# Side-chain substitutions in a minibinder against a Fusarium actin-like ATPase domain

A tyrosine on a β-strand of the target was the landmark of the binding site, lying against the second helix of a 63-residue minibinder. The target was an actin-like ATPase domain-containing protein from Fusarium, and the sequence used may represent a single domain of it.

Target sequence: MAEDLVVGIDVGMTGTGVAYRRKGRAEVSYLRWGIDMKDPKTPTRLYYNVHHQPPKLVGWGMEVPDDSTEHLKLKEGFKLDFGAVDADQVEVKRMYRDFLTCLFRELSTQRFTPALLGGKQFEETRVLFLFSVPALWDPAVVHDFTQLIRESGFEKEGLRSVRVTMTEPQAVAAYEICVPNLDYKFKVSELKP

Starting binder: SLRILGANMTPDEIIEAAEEMLETGDYTDDDLTAMSIYLMVVIYAYPEKAKEAKKLRIKVLEQ

The predicted pose of the binder on its target:
Amino acid sequence: MAEDLVVGIDVGMTGTGVAYRRKGRAEVSYLRWGIDMKDPKTPTRLYYNVHHQPPKLVGWGMEVPDDSTEHLKLKEGFKLDFGAVDADQVEVKRMYRDFLTCLFRELSTQRFTPALLGGKQFEETRVLFLFSVPALWDPAVVHDFTQLIRESGFEKEGLRSVRVTMTEPQAVAAYEICVPNLDYKFKVSELKP
Amino acid sequence: SLRILGANMTPDEIIEAAEEMLETGDYTDDDLTAMSIYLMVVIYAYPEKAKEAKKLRIKVLEQ
């Protein structure tokens, strides 16, 4: 096994969880979040100032308040919109890329520090990133997601690699589309200041 | 429970916790998510446990 660090990530509908294993250690560890480091997930959320054009990202994860203002718009649940026929895929992919970029920055600069890595800098650490995907995503959606992960800093030739859990085809995905939170639709329109 | 899944765990401890979760049905959505991520890391990082961990992960995801 060549990797110094194996990192498992689930970017969930409402929250994102991260587990990791360091080479030579017998245990898998789970990251905690929040001021007291007790939360098992960071919110899958973004905060945009829509007074700017294009909208300016001003917060992510735990930094995001529970409500929107006239100029500051909360975005959440955009995983449901990914690959959806009735959602703006350019905007959804931008939100996903923003979240993944913030996540990578947090992991690479604040969480996987030399203190955790036994003195080794993250920039010198061989990492395998493992991402889970919904079983119902078809191959084209999985491909697009994988490309966003690679664009967000997780992949670096010769140092960091990305793998995504394979999905199995599902015959009746349309049934689950009718359950989602409808808030996604009006939040997309709120990105037009 | 969430306190069990919040600890550092060996592959055997992860497998035992997953089996207990599935047997008792005593878990939250956060517990299921955490266990699926633990098992994903076990599948790759511990090849000798990969077959067993993969079977359990499928069952966890089906909950």
């Amino acid at each position: 096994m060549a990797e110094d660090l194996v990192v498992g990530i689930d970017v969930g509908m409402t929250g994102t969880g991260v587990a990791y294993r360091r080479k030579g250690r017998a245990e898998v560890s789970y990251l905690r979040w929040g001021i007291d480091m007790k939360d098992p997930k960071t919110p899958t959320r973004l905060y945009y100032n829509v007074h700017h054009q294009p909208p300016k990202l001003v917060g992510w994860g735990m930094e995001v308040p529970d409500d929107s203002t006239e100029h500051l718009k909360l975005k959440e649940g955009f995983k449901l919109d990914f690959g959806a026929v009735d959602a703006d895929q350019v905007e959804v992919k931008r939100m996903y890329r923003d979240f993944l970029t913030c996540l990578f920055r947090e992991l690479s600069t604040q969480r996987f520090t030399p203190a955790l890595l036994g003195g080794k800098q993250f920039e010198e650490t061989r990492v395998l990133f493992l991402f889970s995907v919904p079983a119902l995503w078809d191959p084209a959606v999985v491909h697009d997601f994988t490309q966003l992960i690679r664009e967000s800093g997780f992949e670096k030739e010769g140092l960091r690699s990305v793998r995504v859990t394979m999905t199995e085809p599902q015959a009746v995905a349309a049934y689950e589309i009718c359950v989602p939170n409808l808030d996604y639709k009006f939040k997309v329109s709120e990105l037009k200041p | 429970s969430l306190r069990i899944l919040g600890a550092n765990m060996t592959p055997d401890e992860i497998i035992e916790a997953a089996e207990e979760m599935l047997e008792t049905g005593d878990y939250t959505d956060d517990d299921l998510t955490a266990m699926s991520i633990y098992l994903m890391v076990v599948i790759y990082a511990y090849p000798e446990k990969a077959k067993e961990a993969k079977k359990l992960r499928i069952k966890v995801l089906e909950q």

Binder Ala34, Ile37 and Tyr38 gathered around that tyrosine, target Tyr30, and their helix continued across neighbouring strands toward target Leu128 and Leu130. Each candidate was compared with the reference, meaning the best design up to that point, and all substitutions were made in the binder. Binding was never measured; every structure and outcome here is a computational prediction.

## 1. Ala45→Glu

Ala45→Glu was predicted to impair binding. Binder Ala45, at the end of helix 2, had rested against target Arg21. Glutamate could in principle pair with that arginine, but the candidate could not be placed reliably on the target. The position may lack room for a longer, charged side chain.

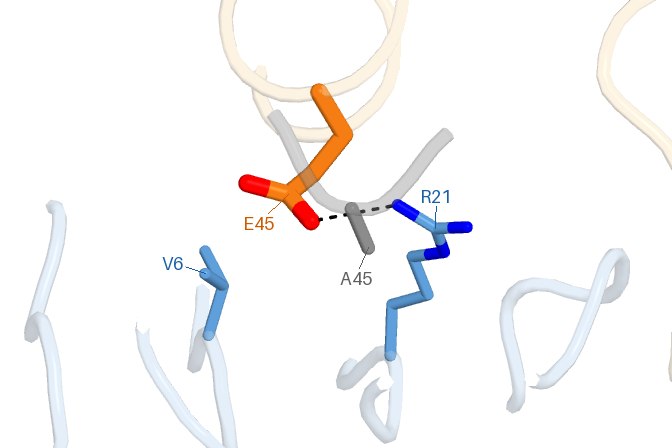
Ala45→Glu beside target Val6 and Arg21, with the old side chain in gray, the new one in orange and target residues in blue. Throughout, dashed lines are the polar contacts of just the one model drawn; the text follows the consensus of the predictions, so the two can differ.

## 2. Tyr44→Leu

Tyr44→Leu gave a far poorer predicted binder. The tyrosine had extended from helix 2 over target Leu128, Leu130 and Arg163, whereas the leucine candidate had no dependable binding position. Hydrophobic character alone appeared insufficient, perhaps because this patch needs the reach and flat face of an aromatic ring.

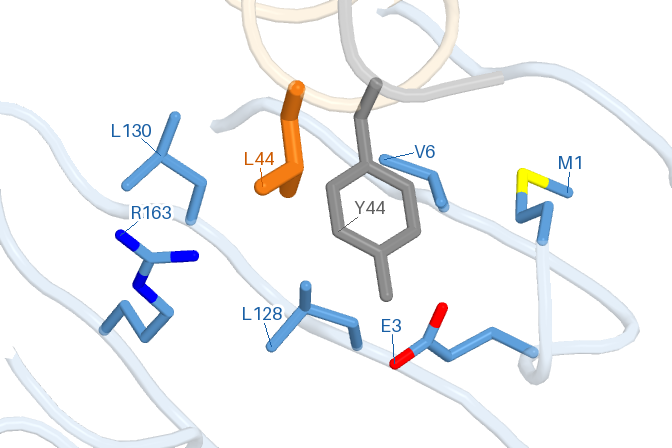
Tyr44→Leu among target residues including Val6, Leu128, Leu130 and Arg163.

## 3. Met40→Val

With Met40→Val, predicted binding was impaired. Binder Met40, on helix 2, had lain against target Gly8, Leu130 and Ser132. The new complex was too uncertain to assign contacts, but a short, β-branched valine plausibly could not fill the space above the glycine, and it is also less suited to a helix.

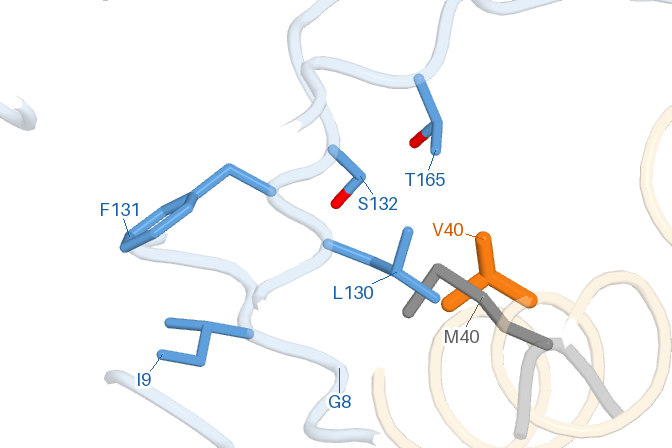
Met40→Val with target Gly8, Leu130, Ser132 and their neighbours.

## 4. Ile14→Ala + Arg57→Asp

The pair Ile14→Ala + Arg57→Asp produced a poorer predicted binder. Ile14 on binder helix 1 had contacted target Val28, while Arg57 on helix 3 had only grazed target Ser132 and Thr165. No trustworthy arrangement emerged afterward. Lost hydrophobic contact, the charge reversal or both could have been responsible.

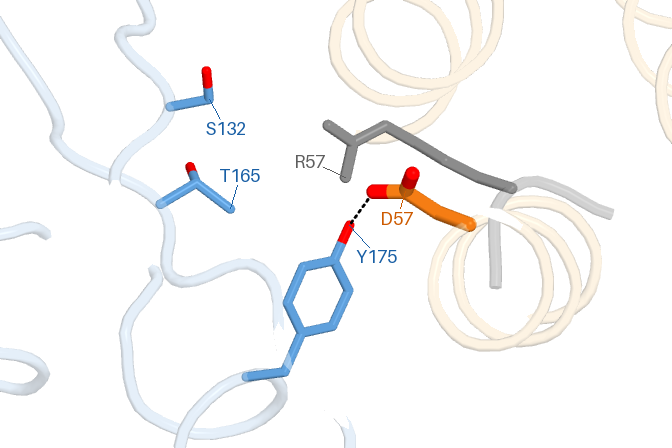
Arg57→Asp near target Ser132, Thr165 and Tyr175.

## 5. Leu5→Ile

Leu5→Ile left predicted binding essentially unchanged. In the binder's N-terminal loop, leucine had made no consistent target contact. Isoleucine met target Tyr30 and Pro40 and formed a backbone hydrogen bond with Arg32, while binder Ile58 reached target Pro169. These added contacts brought no evident benefit, and the starting design remained the reference.

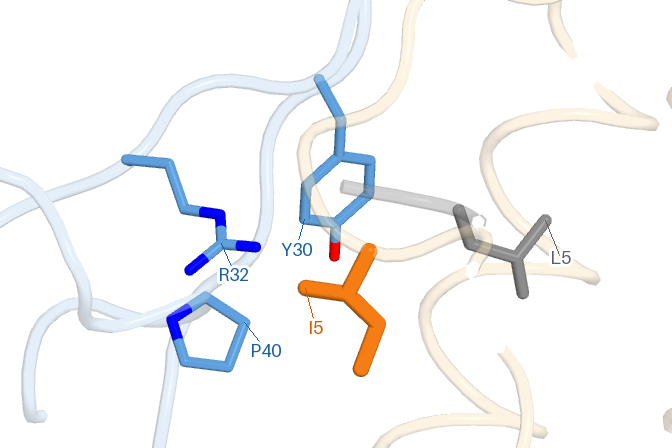
Leu5→Ile with target Tyr30, Arg32 and Pro40.

## 6. Ile58→Arg

Ile58→Arg was predicted to improve binding and was carried forward. The isoleucine on helix 3 had no stable target partner, whereas arginine lightly brushed target Glu168. Elsewhere, binder Asp30 gained contact with target Pro40, and binder Asn8 lost its packing against target Ser29. A positive charge near the glutamate may have helped, although so faint a contact is a weak explanation.

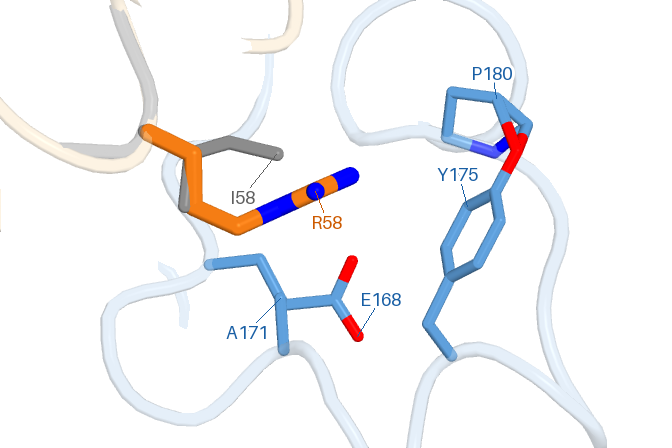
Ile58→Arg with target Glu168, Ala171, Tyr175 and Pro180, the old binder superimposed on the new pose.

## 7. Tyr46→Asp

Tyr46→Asp made a poorer predicted binder than the new reference. From the loop after helix 2, the tyrosine had leaned on target Arg21 and hydrogen-bonded to both that residue and the backbone of Arg25. Aspartate kept only a marginal contact with Arg21. That loss apparently outweighed new contacts from binder Leu5, Thr10 and Ala45 to target Arg32, Ala26 and Val6, respectively.

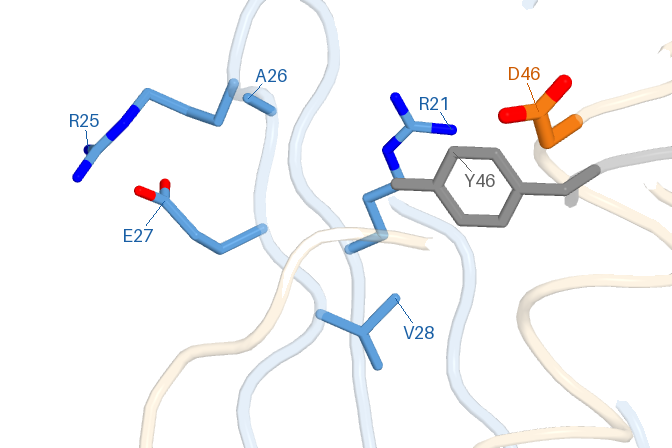
Tyr46→Asp beside target Arg21 and the segment from Arg25 to Val28.

## 8. Tyr38→Ser

Predicted binding was about the same with Tyr38→Ser, which was not retained. The helix 2 tyrosine had covered target Val28, Ser29 and Tyr30, while serine merely skimmed Ala19, Val28 and Tyr30. Either the ring contributed little, or a new contact between binder Leu5 and target Tyr30 compensated for it.

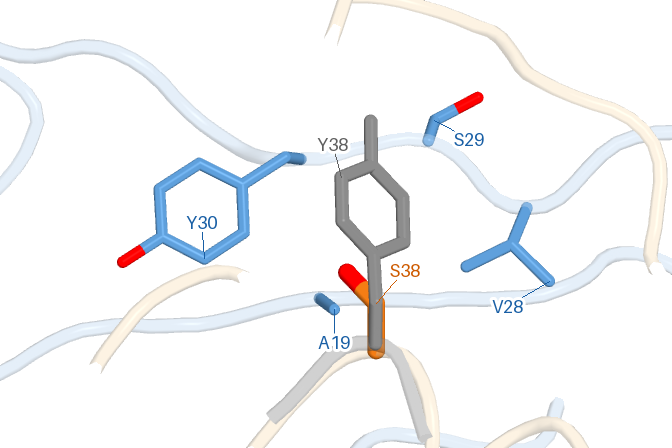
Tyr38→Ser with target Ala19, Val28, Ser29 and Tyr30.

## 9. Ala7→Asp + Tyr46→Asp

Together, Ala7→Asp + Tyr46→Asp gave a far better predicted binder, and both entered the reference. In the N-terminal loop, Asp7 preserved alanine's backbone-to-backbone hydrogen bond with target Tyr30 and added packing and a salt bridge with target Arg32. Asp46 exchanged the tyrosine's contacts for a salt bridge with target Arg21. Binder Thr10 also met target Ala26, and binder Ala45 gained contact with target Val6 and a backbone hydrogen bond with Arg21.

Because Tyr46→Asp alone had impaired predicted binding, Ala7→Asp made the difference, possibly by anchoring the loop to Arg32. Whether it would have helped as much alongside Tyr46 was not tested.

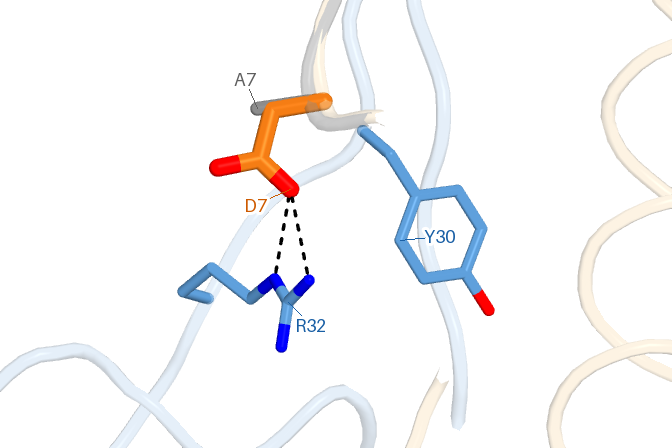
Ala7→Asp with target Tyr30 and Arg32.

## 10. Asp46→Ser

Asp46→Ser was predicted to be roughly neutral for binding, so aspartate stayed. A hydrogen bond to target Arg21 replaced the salt bridge. In this background, a neutral polar side chain seemed to serve as well as a negative charge.

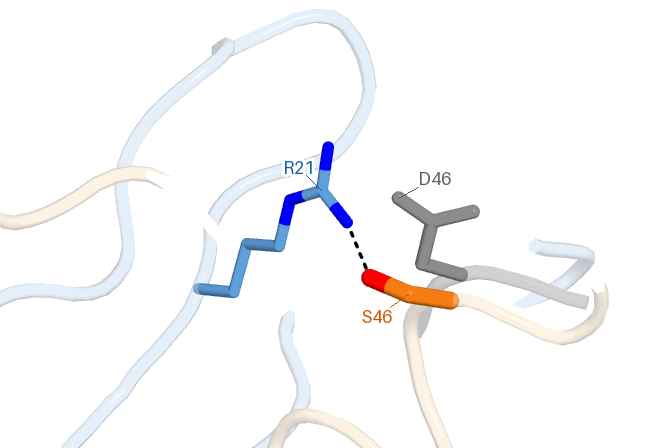
Asp46→Ser beside target Arg21.

## 11. Glu62→Ser

Glu62→Ser yielded a better predicted binder, which became the reference. Neither residue, near the end of helix 3, held a persistent contact with the target, so the contacts did not explain the gain.

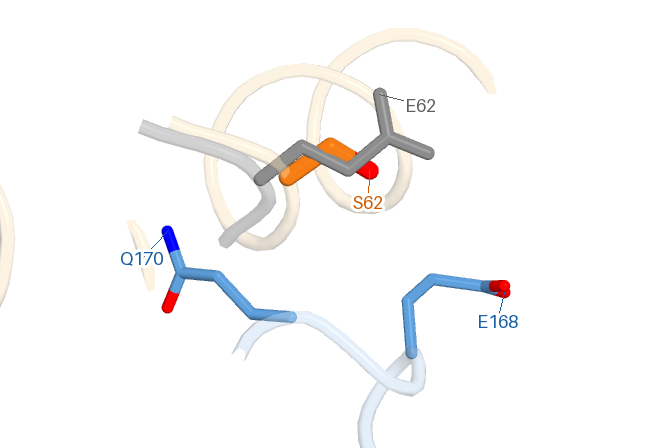
Glu62→Ser with target Glu168 and Gln170.

## 12. Ala34→Leu

Ala34→Leu was predicted to impair binding severely. Both side chains sat against target Tyr30 from helix 2, but with leucine present, binder Leu2 lost its own contact with that ring. The extra bulk may have crowded the N-terminal loop away. An unfavorable approach between binder Glu13 and target Glu27 also disappeared, without rescuing the candidate.

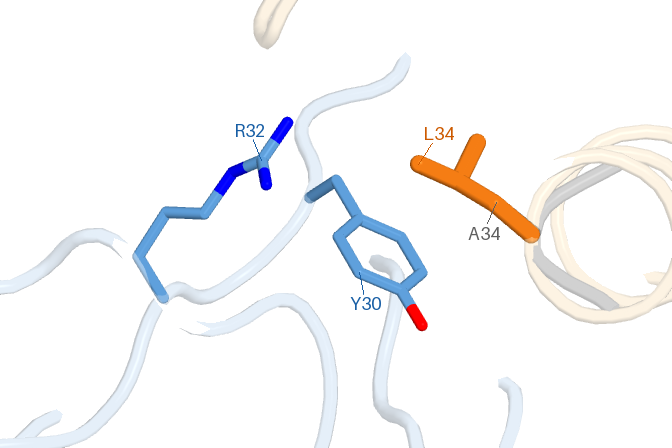
Ala34→Leu next to target Tyr30 and Arg32.

## 13. Ser1→Asp

Ser1→Asp made no appreciable difference to predicted binding and was not kept. The binder's first residue went from a glancing contact with target Pro40 to a salt bridge with target Arg32. That arginine already paired with binder Asp7 in the reference, so another acid on a probably mobile terminus may have had little to add.

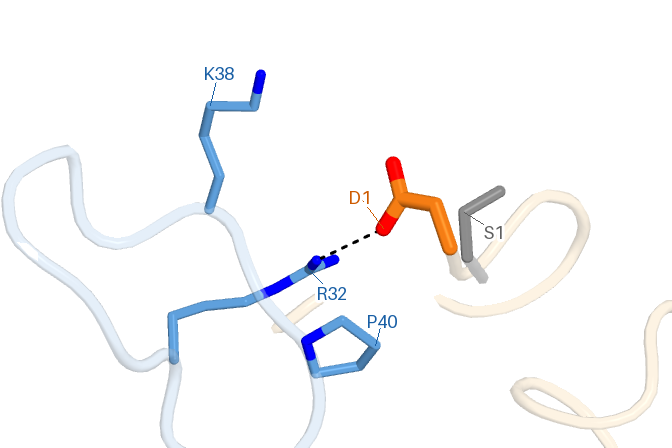
Ser1→Asp with target Arg32, Lys38 and Pro40.

## 14. Met40→Phe

The Met40→Phe candidate was a far poorer predicted binder. Phenylalanine retained methionine's contacts with target Leu130, Ser132 and Thr165 and added Phe131, but lost Gly8. Taken with the valine result, this suggested that a long, flexible, unbranched chain fitted the space above the glycine better than a short branch or a rigid ring.

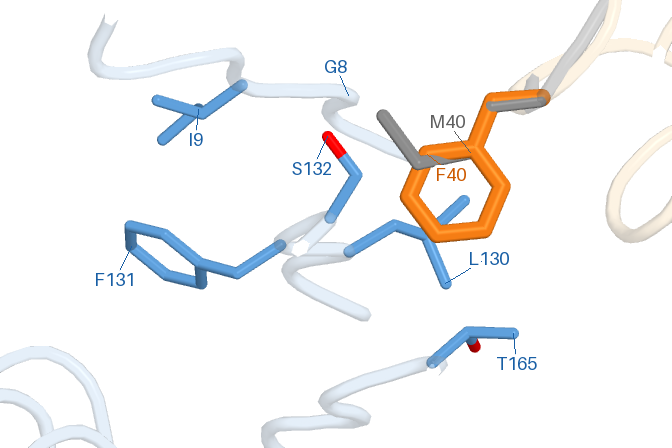
Met40→Phe with target Gly8, Ile9, Leu130, Phe131, Ser132 and Thr165.

## 15. Leu2→Asp

Leu2→Asp impaired predicted binding. From the N-terminal loop, leucine had nestled against target Tyr30, Arg32 and Pro40. Aspartate made no lasting contact, and binder Asp7 also lost its packing against Arg32. A nonpolar side chain here probably helped hold the loop on the target.

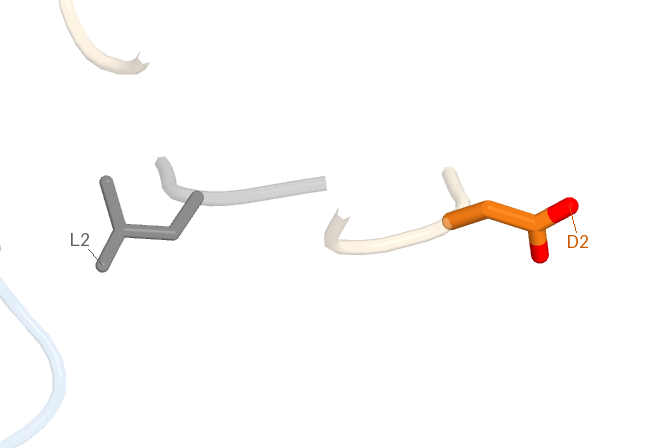
Leu2→Asp with the old binder superimposed on the new pose and no target residue near enough to be drawn.

## The best design and what the target favored

Candidate 11, carrying Ala7→Asp + Tyr46→Asp + Ile58→Arg + Glu62→Ser, was the best overall. It was a far better predicted binder than the starting design, and its interface was modelled with confidence.

Final binder: SLRILGDNMTPDEIIEAAEEMLETGDYTDDDLTAMSIYLMVVIYADPEKAKEAKKLRRKVLSQ

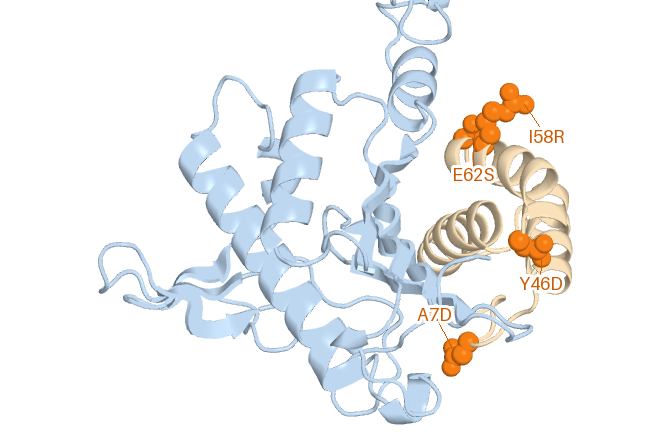
The final complex, with the target in pale blue, the binder in pale orange and side chains that differ from the start as orange spheres.

The predictions favored a helix fitted closely to the target's strands: small residues at binder positions 34 and 45, flexible methionine at 40 over target Gly8, and tyrosine at 44 against target Leu128 and Leu130. Binder Ile37 and Val41 completed this hydrophobic face but were never varied.

Alongside it, the binder's N-terminal loop made backbone hydrogen bonds with target Val28 and Tyr30, and did best with hydrophobic Leu2 and with acidic Asp7 facing target Arg32. With Asp7 present, either aspartate or serine at binder position 46 suited target Arg21. Arg58 and Ser62 were preferred on helix 3, for less certain reasons.

The predictions argued against leucine at 34 or 44, valine or phenylalanine at 40, acids at 2 or 45, Tyr46→Asp on its own, and the Ile14→Ala + Arg57→Asp pair. Added contacts, as at positions 1 and 5, were not enough in themselves to improve predicted binding.